Q: A tyrosine is the lone aromatic residue at this site on a PqqD family protein from Bacillota, amid aliphatic, polar and acidic side chains. A nanobody is the binder.

Target: MIKKKGTFVLRQLMEDFILIPCGKTAETVNQVLTLSETAAFIYERAESAKTAEQLVRLVSREYQVDEEDVREDVEEILETLKTAGILEETEEKA

Starting nanobody: QVQLVESGGGLVQPGRSLRLSCAASGYIFALNDMAWYRQAPGKQRELVASIGVLGRTDYADSVKGRFTISRDNGKNTVYLQMNSLKPEDTAVYYCNVGSGNYWGQGTQVTVSS

Predicted structure:
Amino acid sequence: MIKKKGTFVLRQLMEDFILIPCGKTAETVNQVLTLSETAAFIYERAESAKTAEQLVRLVSREYQVDEEDVREDVEEILETLKTAGILEETEEKA
Amino acid sequence: QVQLVESGGGLVQPGRSLRLSCAASGYIFALNDMAWYRQAPGKQRELVASIGVLGRTDYADSVKGRFTISRDNGKNTVYLQMNSLKPEDTAVYYCNVGSGNYWGQGTQVTVSS
């Protein structure tokens, strides 16, 4: 299960998106994170999708691409967000 | 901040190949689109190739079939493979991250006999 970690607000700045730390998160995180439109799409749907596989399906539909063509890229984006401390997996071992 | 370092430029004869590299610092590299631009003397900077976070690529018509953009997120690096180089490819090539907020210093490519 994929869950959002910490409290961030996602805002669009021109063609890019910015994750801005808020609340308690802002006390320990002092930088914003810049995301492409596609990375922001993945971030916003990661928790509701619950799994990487479901997220790959959502991306496949949204961008009209085959799941196998984007699976590795979606998984790498998720791993990057987890390493940055913005997403976490629960109820599953990595 | 993000830092970009281009490398791999040089002087080559027409028909030869070069591979440009752009290394980016920080982890925002994997979450942003990457692109190569070029600027020839007296011309405006133009998009050469781009690669999105899902691996989708786009190319300028003038380089389609000759140039290939690729990315290695494990090395935080983007590449431009330039085959069948022509004199009109002569330019300073720039690496770019995101919507143009992050630029490298550029690397000179000169194609001349």

How should the outcomes be read?

A: Every structure and effect on binding here is computed, not measured. Numbering runs sequentially along each chain, without an antibody scheme. Mutations are always in the binder, and each design is built on and compared with the incumbent, the best so far.

Q: G55 in CDR2 only grazes target D73. Does predicted binding rise after G55R?

A: Yes, it rises, and this design becomes the incumbent. R55 forms salt bridges with target D73 and E76, which probably outweigh the contact that binder L54 loses with target V59.

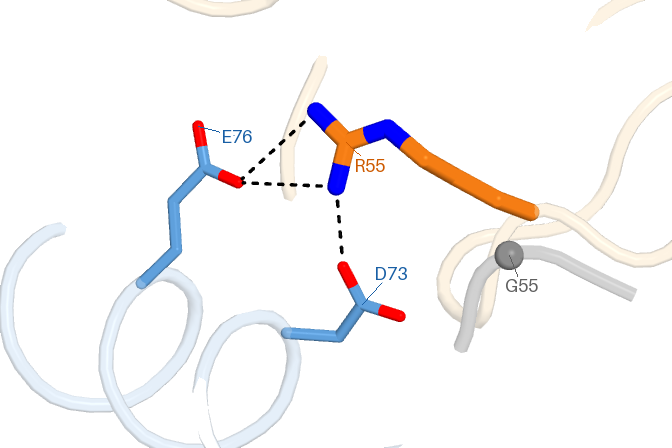
G55R beside target D73 and E76, with the old residue gray, the new one orange and target residues blue. In every panel, a dashed line is a polar contact in that particular model; only those that persist from model to model count as bonds in the text.

Q: L54 in CDR2 rests against target T38 and V70, while S99 in CDR3 hydrogen-bonds to target D16. True or false: L54F with S99Y would boost affinity.

A: False; predicted affinity drops sharply, and the model finds no reliable pose. Either ring could crowd its surroundings, but the pair cannot be separated.

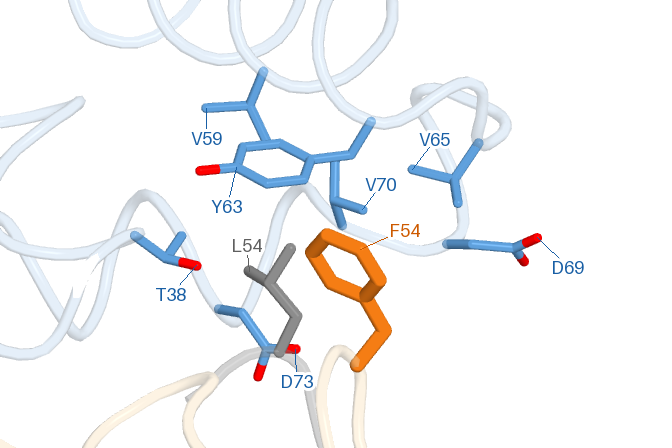
L54F among target residues including T38, V59, Y63 and V70.

Q: From those same contacts, how does L54F with S99H affect the bound state?

A: It is predicted to be greatly destabilised, again without a trustworthy pose. The shared phenylalanine is a suspect, although both designs also remove the serine.

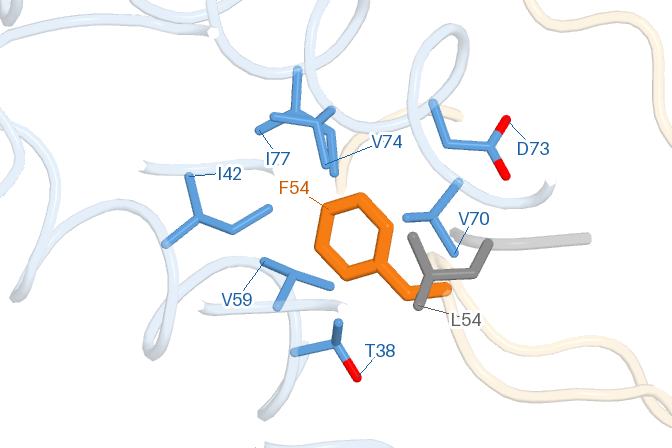
L54F among target residues including T38, I42, V70 and I77.

Q: L31 in CDR1 nestles among target L33, L35, A39, T80 and L81, and its backbone hydrogen-bonds to target S36. R56 in CDR2 brushes target Y63 and V65. Does L31G with R56S undermine the incumbent?

A: Yes, severely in the prediction, with no dependable pose. Stripping leucine from a largely hydrophobic pocket is the likelier cause, though R56S may contribute.

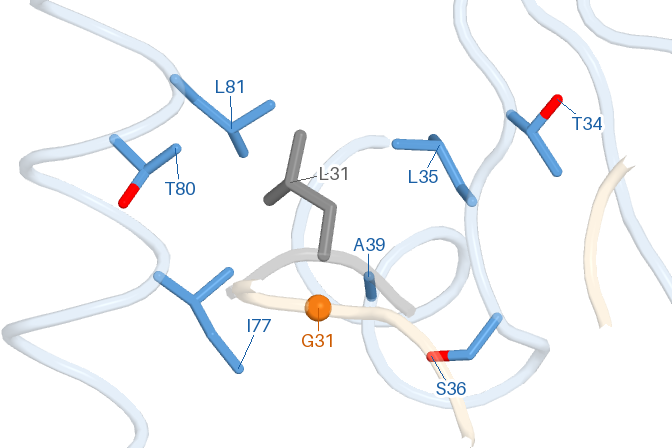
L31G, laid onto the earlier design's pose, near target L35, S36, A39 and L81.

Q: I28 in CDR1 lies against target L33, and N101 in CDR3 has no lasting contact. Does binding rise after I28V with N101L?

A: Yes, predicted binding rises, and both mutations carry forward. V28 lets go of the target, but L101 settles against target D16 and T34. That added surface may explain the gain, though neither mutation is tested alone.

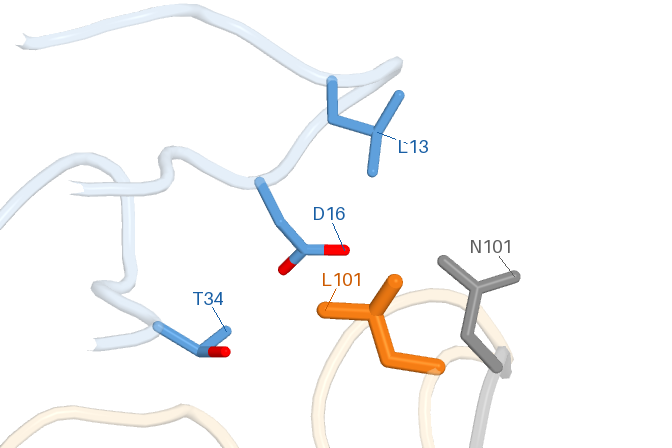
N101L near target L13, D16 and T34.

Q: L101 now touches target D16 and T34. True or false: L101K would boost affinity.

A: False; computed affinity goes down. K101 merely skims target L13 and forms no salt bridge with target D16. A nearby acid evidently does not guarantee a partner for a flexible lysine.

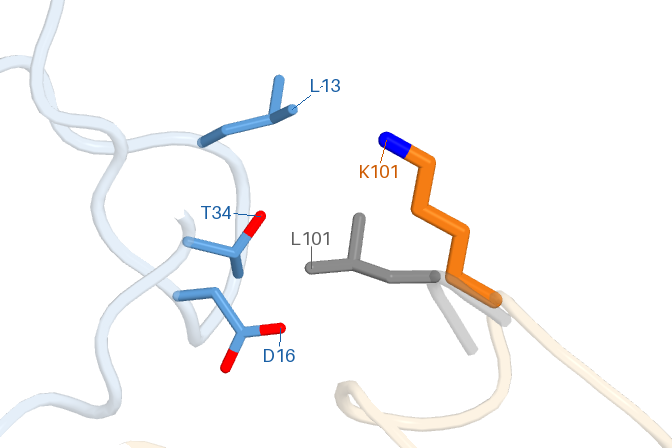
L101K near target L13, D16 and T34.

Q: Y27 in CDR1 leans on target L33, and L101 still meets target D16 and T34. What do Y27F and L101S together do to the bound state?

A: It is stabilised in the model, making this the incumbent. Neither new residue holds a steady contact, but binder V28, R56 and S99 now reach target L33, V65 and E15, respectively. A small shift in fit may be responsible; the mutated residues' own contacts do not explain it.

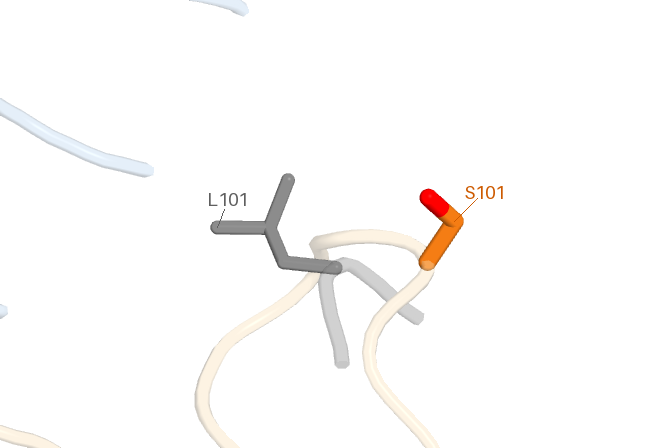
L101S, with the old binder laid onto the new pose and no target residue near enough to draw.

Q: R55 pairs with target D73 and E76. Does reverting it with R55G undermine the incumbent?

A: Yes, predicted binding is much weaker. Glycine hardly reaches target D73, both salt bridges vanish, and binder R56 leaves target V65. This single mutation supports the value of charge pairing here.

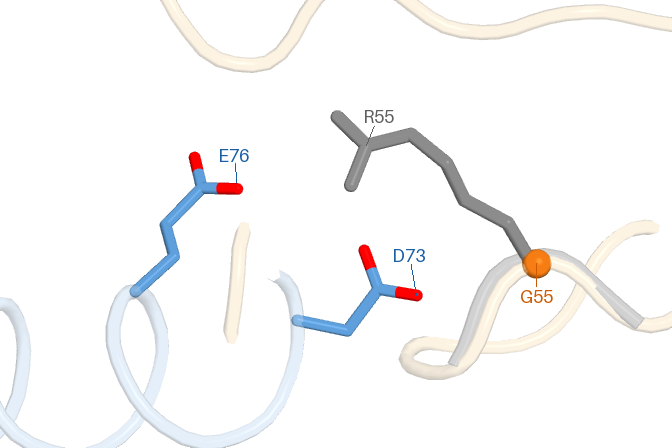
R55G beside target D73 and E76.

Q: In CDR1, A30 sits against target T80, and D33 lightly touches target S36. Does binding rise after A30G with D33S?

A: No, it is predicted to fall steeply. G30 only grazes target I77, S33 remains marginal at target S36, and binder L54 loses target V70. Glycine may loosen the loop, or the aspartate may have supported its shape.

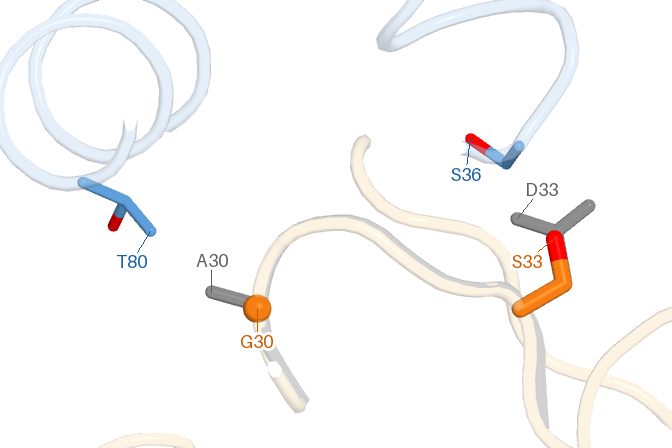
A30G and D33S with target S36 and T80.

Q: L54 contacts target T38 and V70; S99 touches target E15 and hydrogen-bonds to target D16. True or false: L54A with S99N would boost affinity.

A: False; expected affinity plunges, and no convincing pose emerges. Alanine may underfill the space that leucine occupies, while asparagine may disturb the serine's bonds.

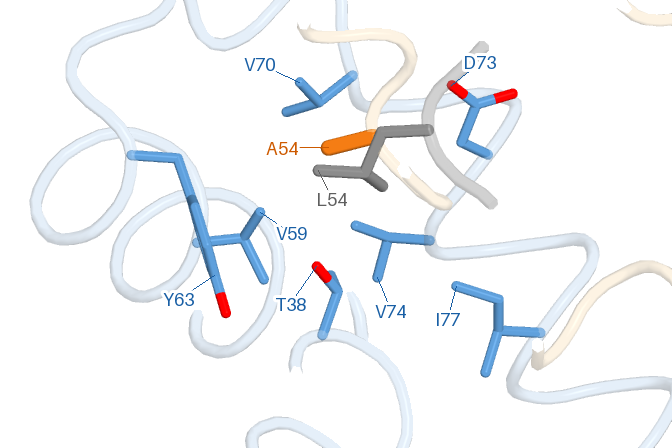
L54A among target residues including T38, V59, Y63 and V70.

Q: V28 touches target L33, and S101 has no stable partner. How do V28Y and S101L together affect the bound state?

A: The model has it stabilised, and this design takes over as incumbent. Y28 spreads across target Q31, L33, T80 and A84, while L101 returns to target D16 and T34. Binder A30 gains target E76, binder L31 trades target L33 for I77, and binder N32 adds a hydrogen bond to target T34, though binder S99 loses one to target D16. Broader coverage probably helps, but neither mutation can claim sole credit.

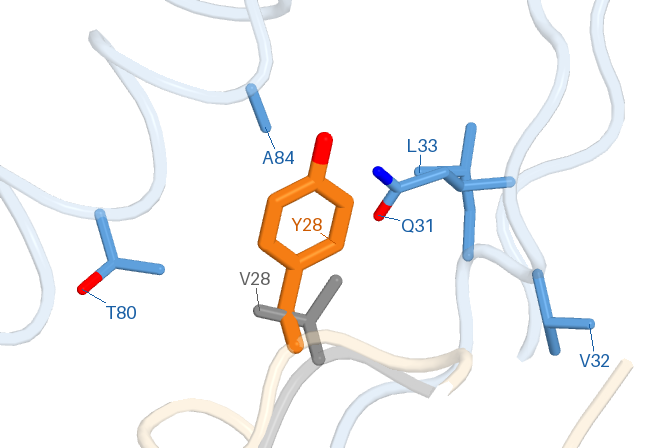
V28Y near target Q31, V32, L33, T80 and A84.

Q: R55 lies along target D73 and forms salt bridges with it and target E76. Does R55V undermine the incumbent?

A: Yes, predicted binding weakens. Valine scarcely meets target D73, and is presumably a poor match because it is short and uncharged.

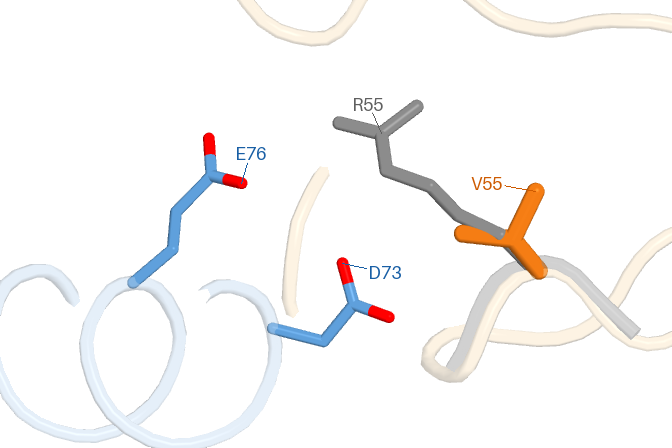
R55V beside target D73 and E76.

Q: A30 contacts target E76 and T80. R56 hydrogen-bonds to the backbone of target Y63 and rests on target V65. Does binding rise after A30F with R56K?

A: No, it falls a long way in the prediction. F30 reaches only the partners alanine had, and K56 holds nothing steadily. Binder L54 also loses target V59, and framework N73 loses target E76. The ring may wedge the surfaces apart, or lysine may be unable to reproduce arginine's hydrogen bonding.

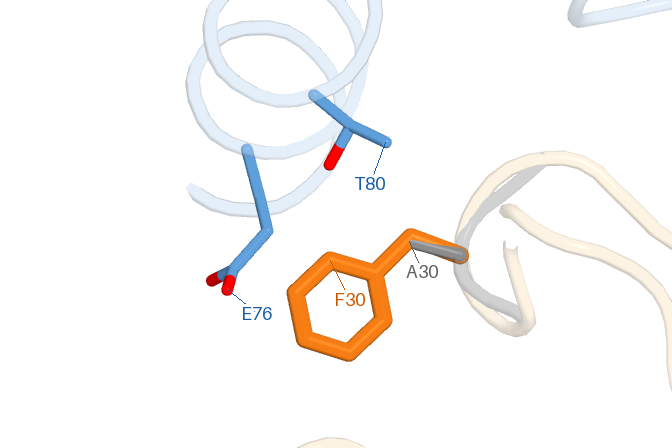
A30F beside target E76 and T80.

Q: Binder L31 sits among target L35, A39, I77, T80 and L81, its backbone bonded to target S36, which binder D33 just brushes. True or false: L31Q with D33A would boost affinity.

A: False; predicted affinity is far lower, with no credible pose. Burying a polar amide among greasy side chains is probably costly, although losing the aspartate could also matter.

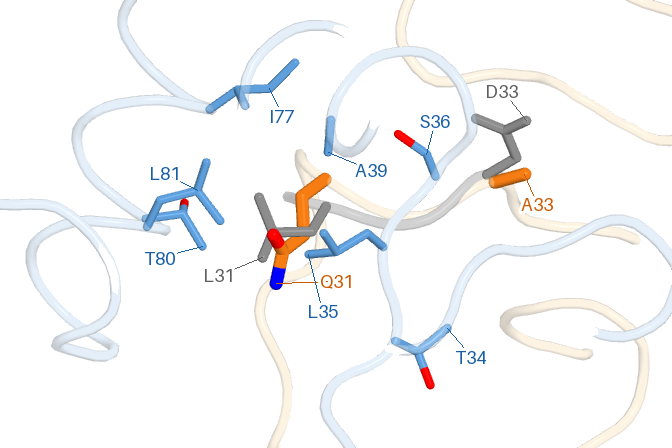
L31Q and D33A with target residues including L35, S36, I77 and L81.

Q: Y28 covers target Q31, L33, T80 and A84, and L54 now meets target T38, V59, Y63 and V70. What do Y28N and L54Y together do to the bound state?

A: It is strongly destabilised in the model, which settles on no reliable pose. Asparagine would cover less surface, and tyrosine may be too bulky for leucine's place.

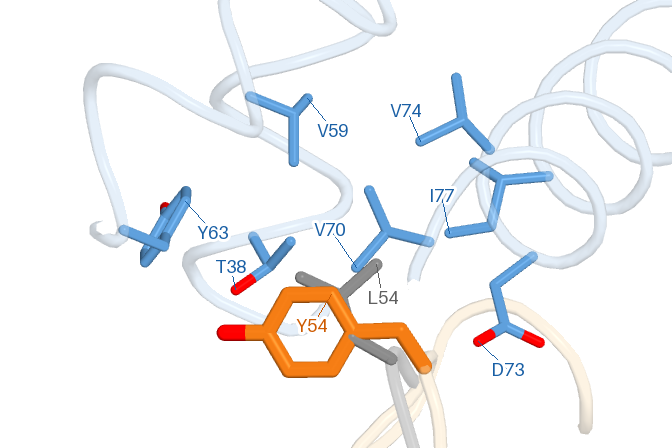
L54Y, laid onto the earlier design's pose, near target T38, V59, Y63 and V70.

Q: R55 pairs with target D73 and E76, and S99 hydrogen-bonds to target E15 and, through backbone, D16. Does R55Y with S99G undermine the incumbent?

A: Yes, computed binding declines. Y55 touches target D73 without salt bridges, and G99 only skims target D16. Binder L54 and R56 also lose target V59 and V65, respectively. Missing polar bonds at either mutated position could account for the decline.

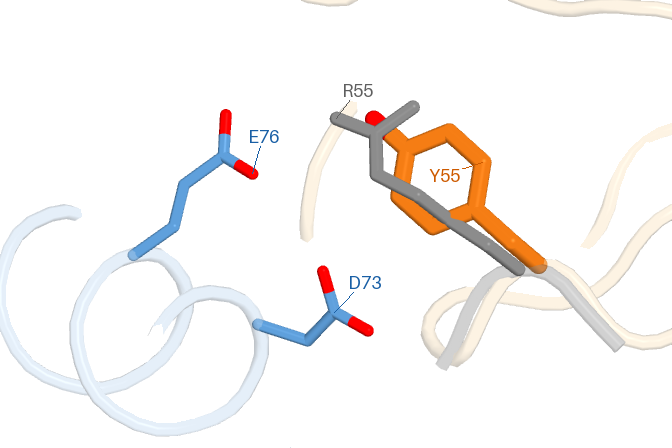
R55Y beside target D73 and E76.

Q: Which design is best overall?

A: The one from V28Y with S101L, carrying Y27F, I28Y, G55R and N101L relative to the start. It is predicted to bind far better than the starting nanobody, with a confidently modelled interface.

Final nanobody: QVQLVESGGGLVQPGRSLRLSCAASGFYFALNDMAWYRQAPGKQRELVASIGVLRRTDYADSVKGRFTISRDNGKNTVYLQMNSLKPEDTAVYYCNVGSGLYWGQGTQVTVSS

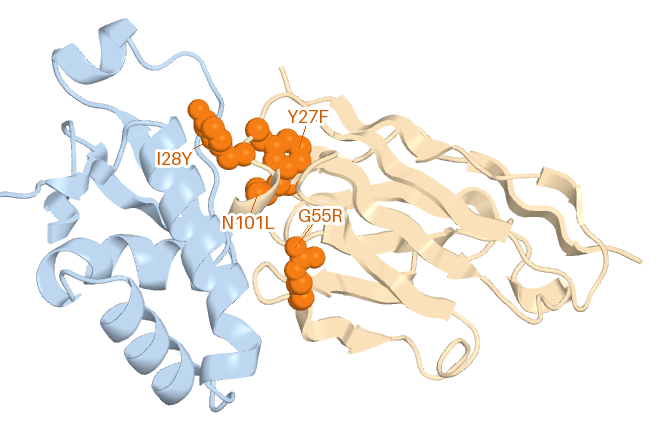
The final complex, with the target pale blue, the binder pale orange and side chains that differ from the start as orange spheres.

Q: What does this target want from a binder?

A: The predictions most clearly favor arginine at binder position 55, pairing with target D73 and E76. They also favor two leucines: binder L31 in the pocket around target L35, I77 and L81, and binder L54 against target T38, V59, Y63 and V70. Both are only ever replaced alongside another mutation, so that evidence is less direct.

Around these, the best model has a broad aromatic at binder 28 over target L33 and A84, a compact alanine at 30, and arginine at 56 reaching the backbone of target Y63. Binder N32 and S99 supply hydrogen bonds to target T34, E15 and D16. Leucine fits binder 101, though serine also appears in an improved design.

The predictions argue against uncharged residues at binder 55 and lysine at 101. More tentatively, they disfavor shrinking L31 or making it polar, putting rings or alanine at 54, glycine or phenylalanine at 30, and replacing binder D33, R56 or S99.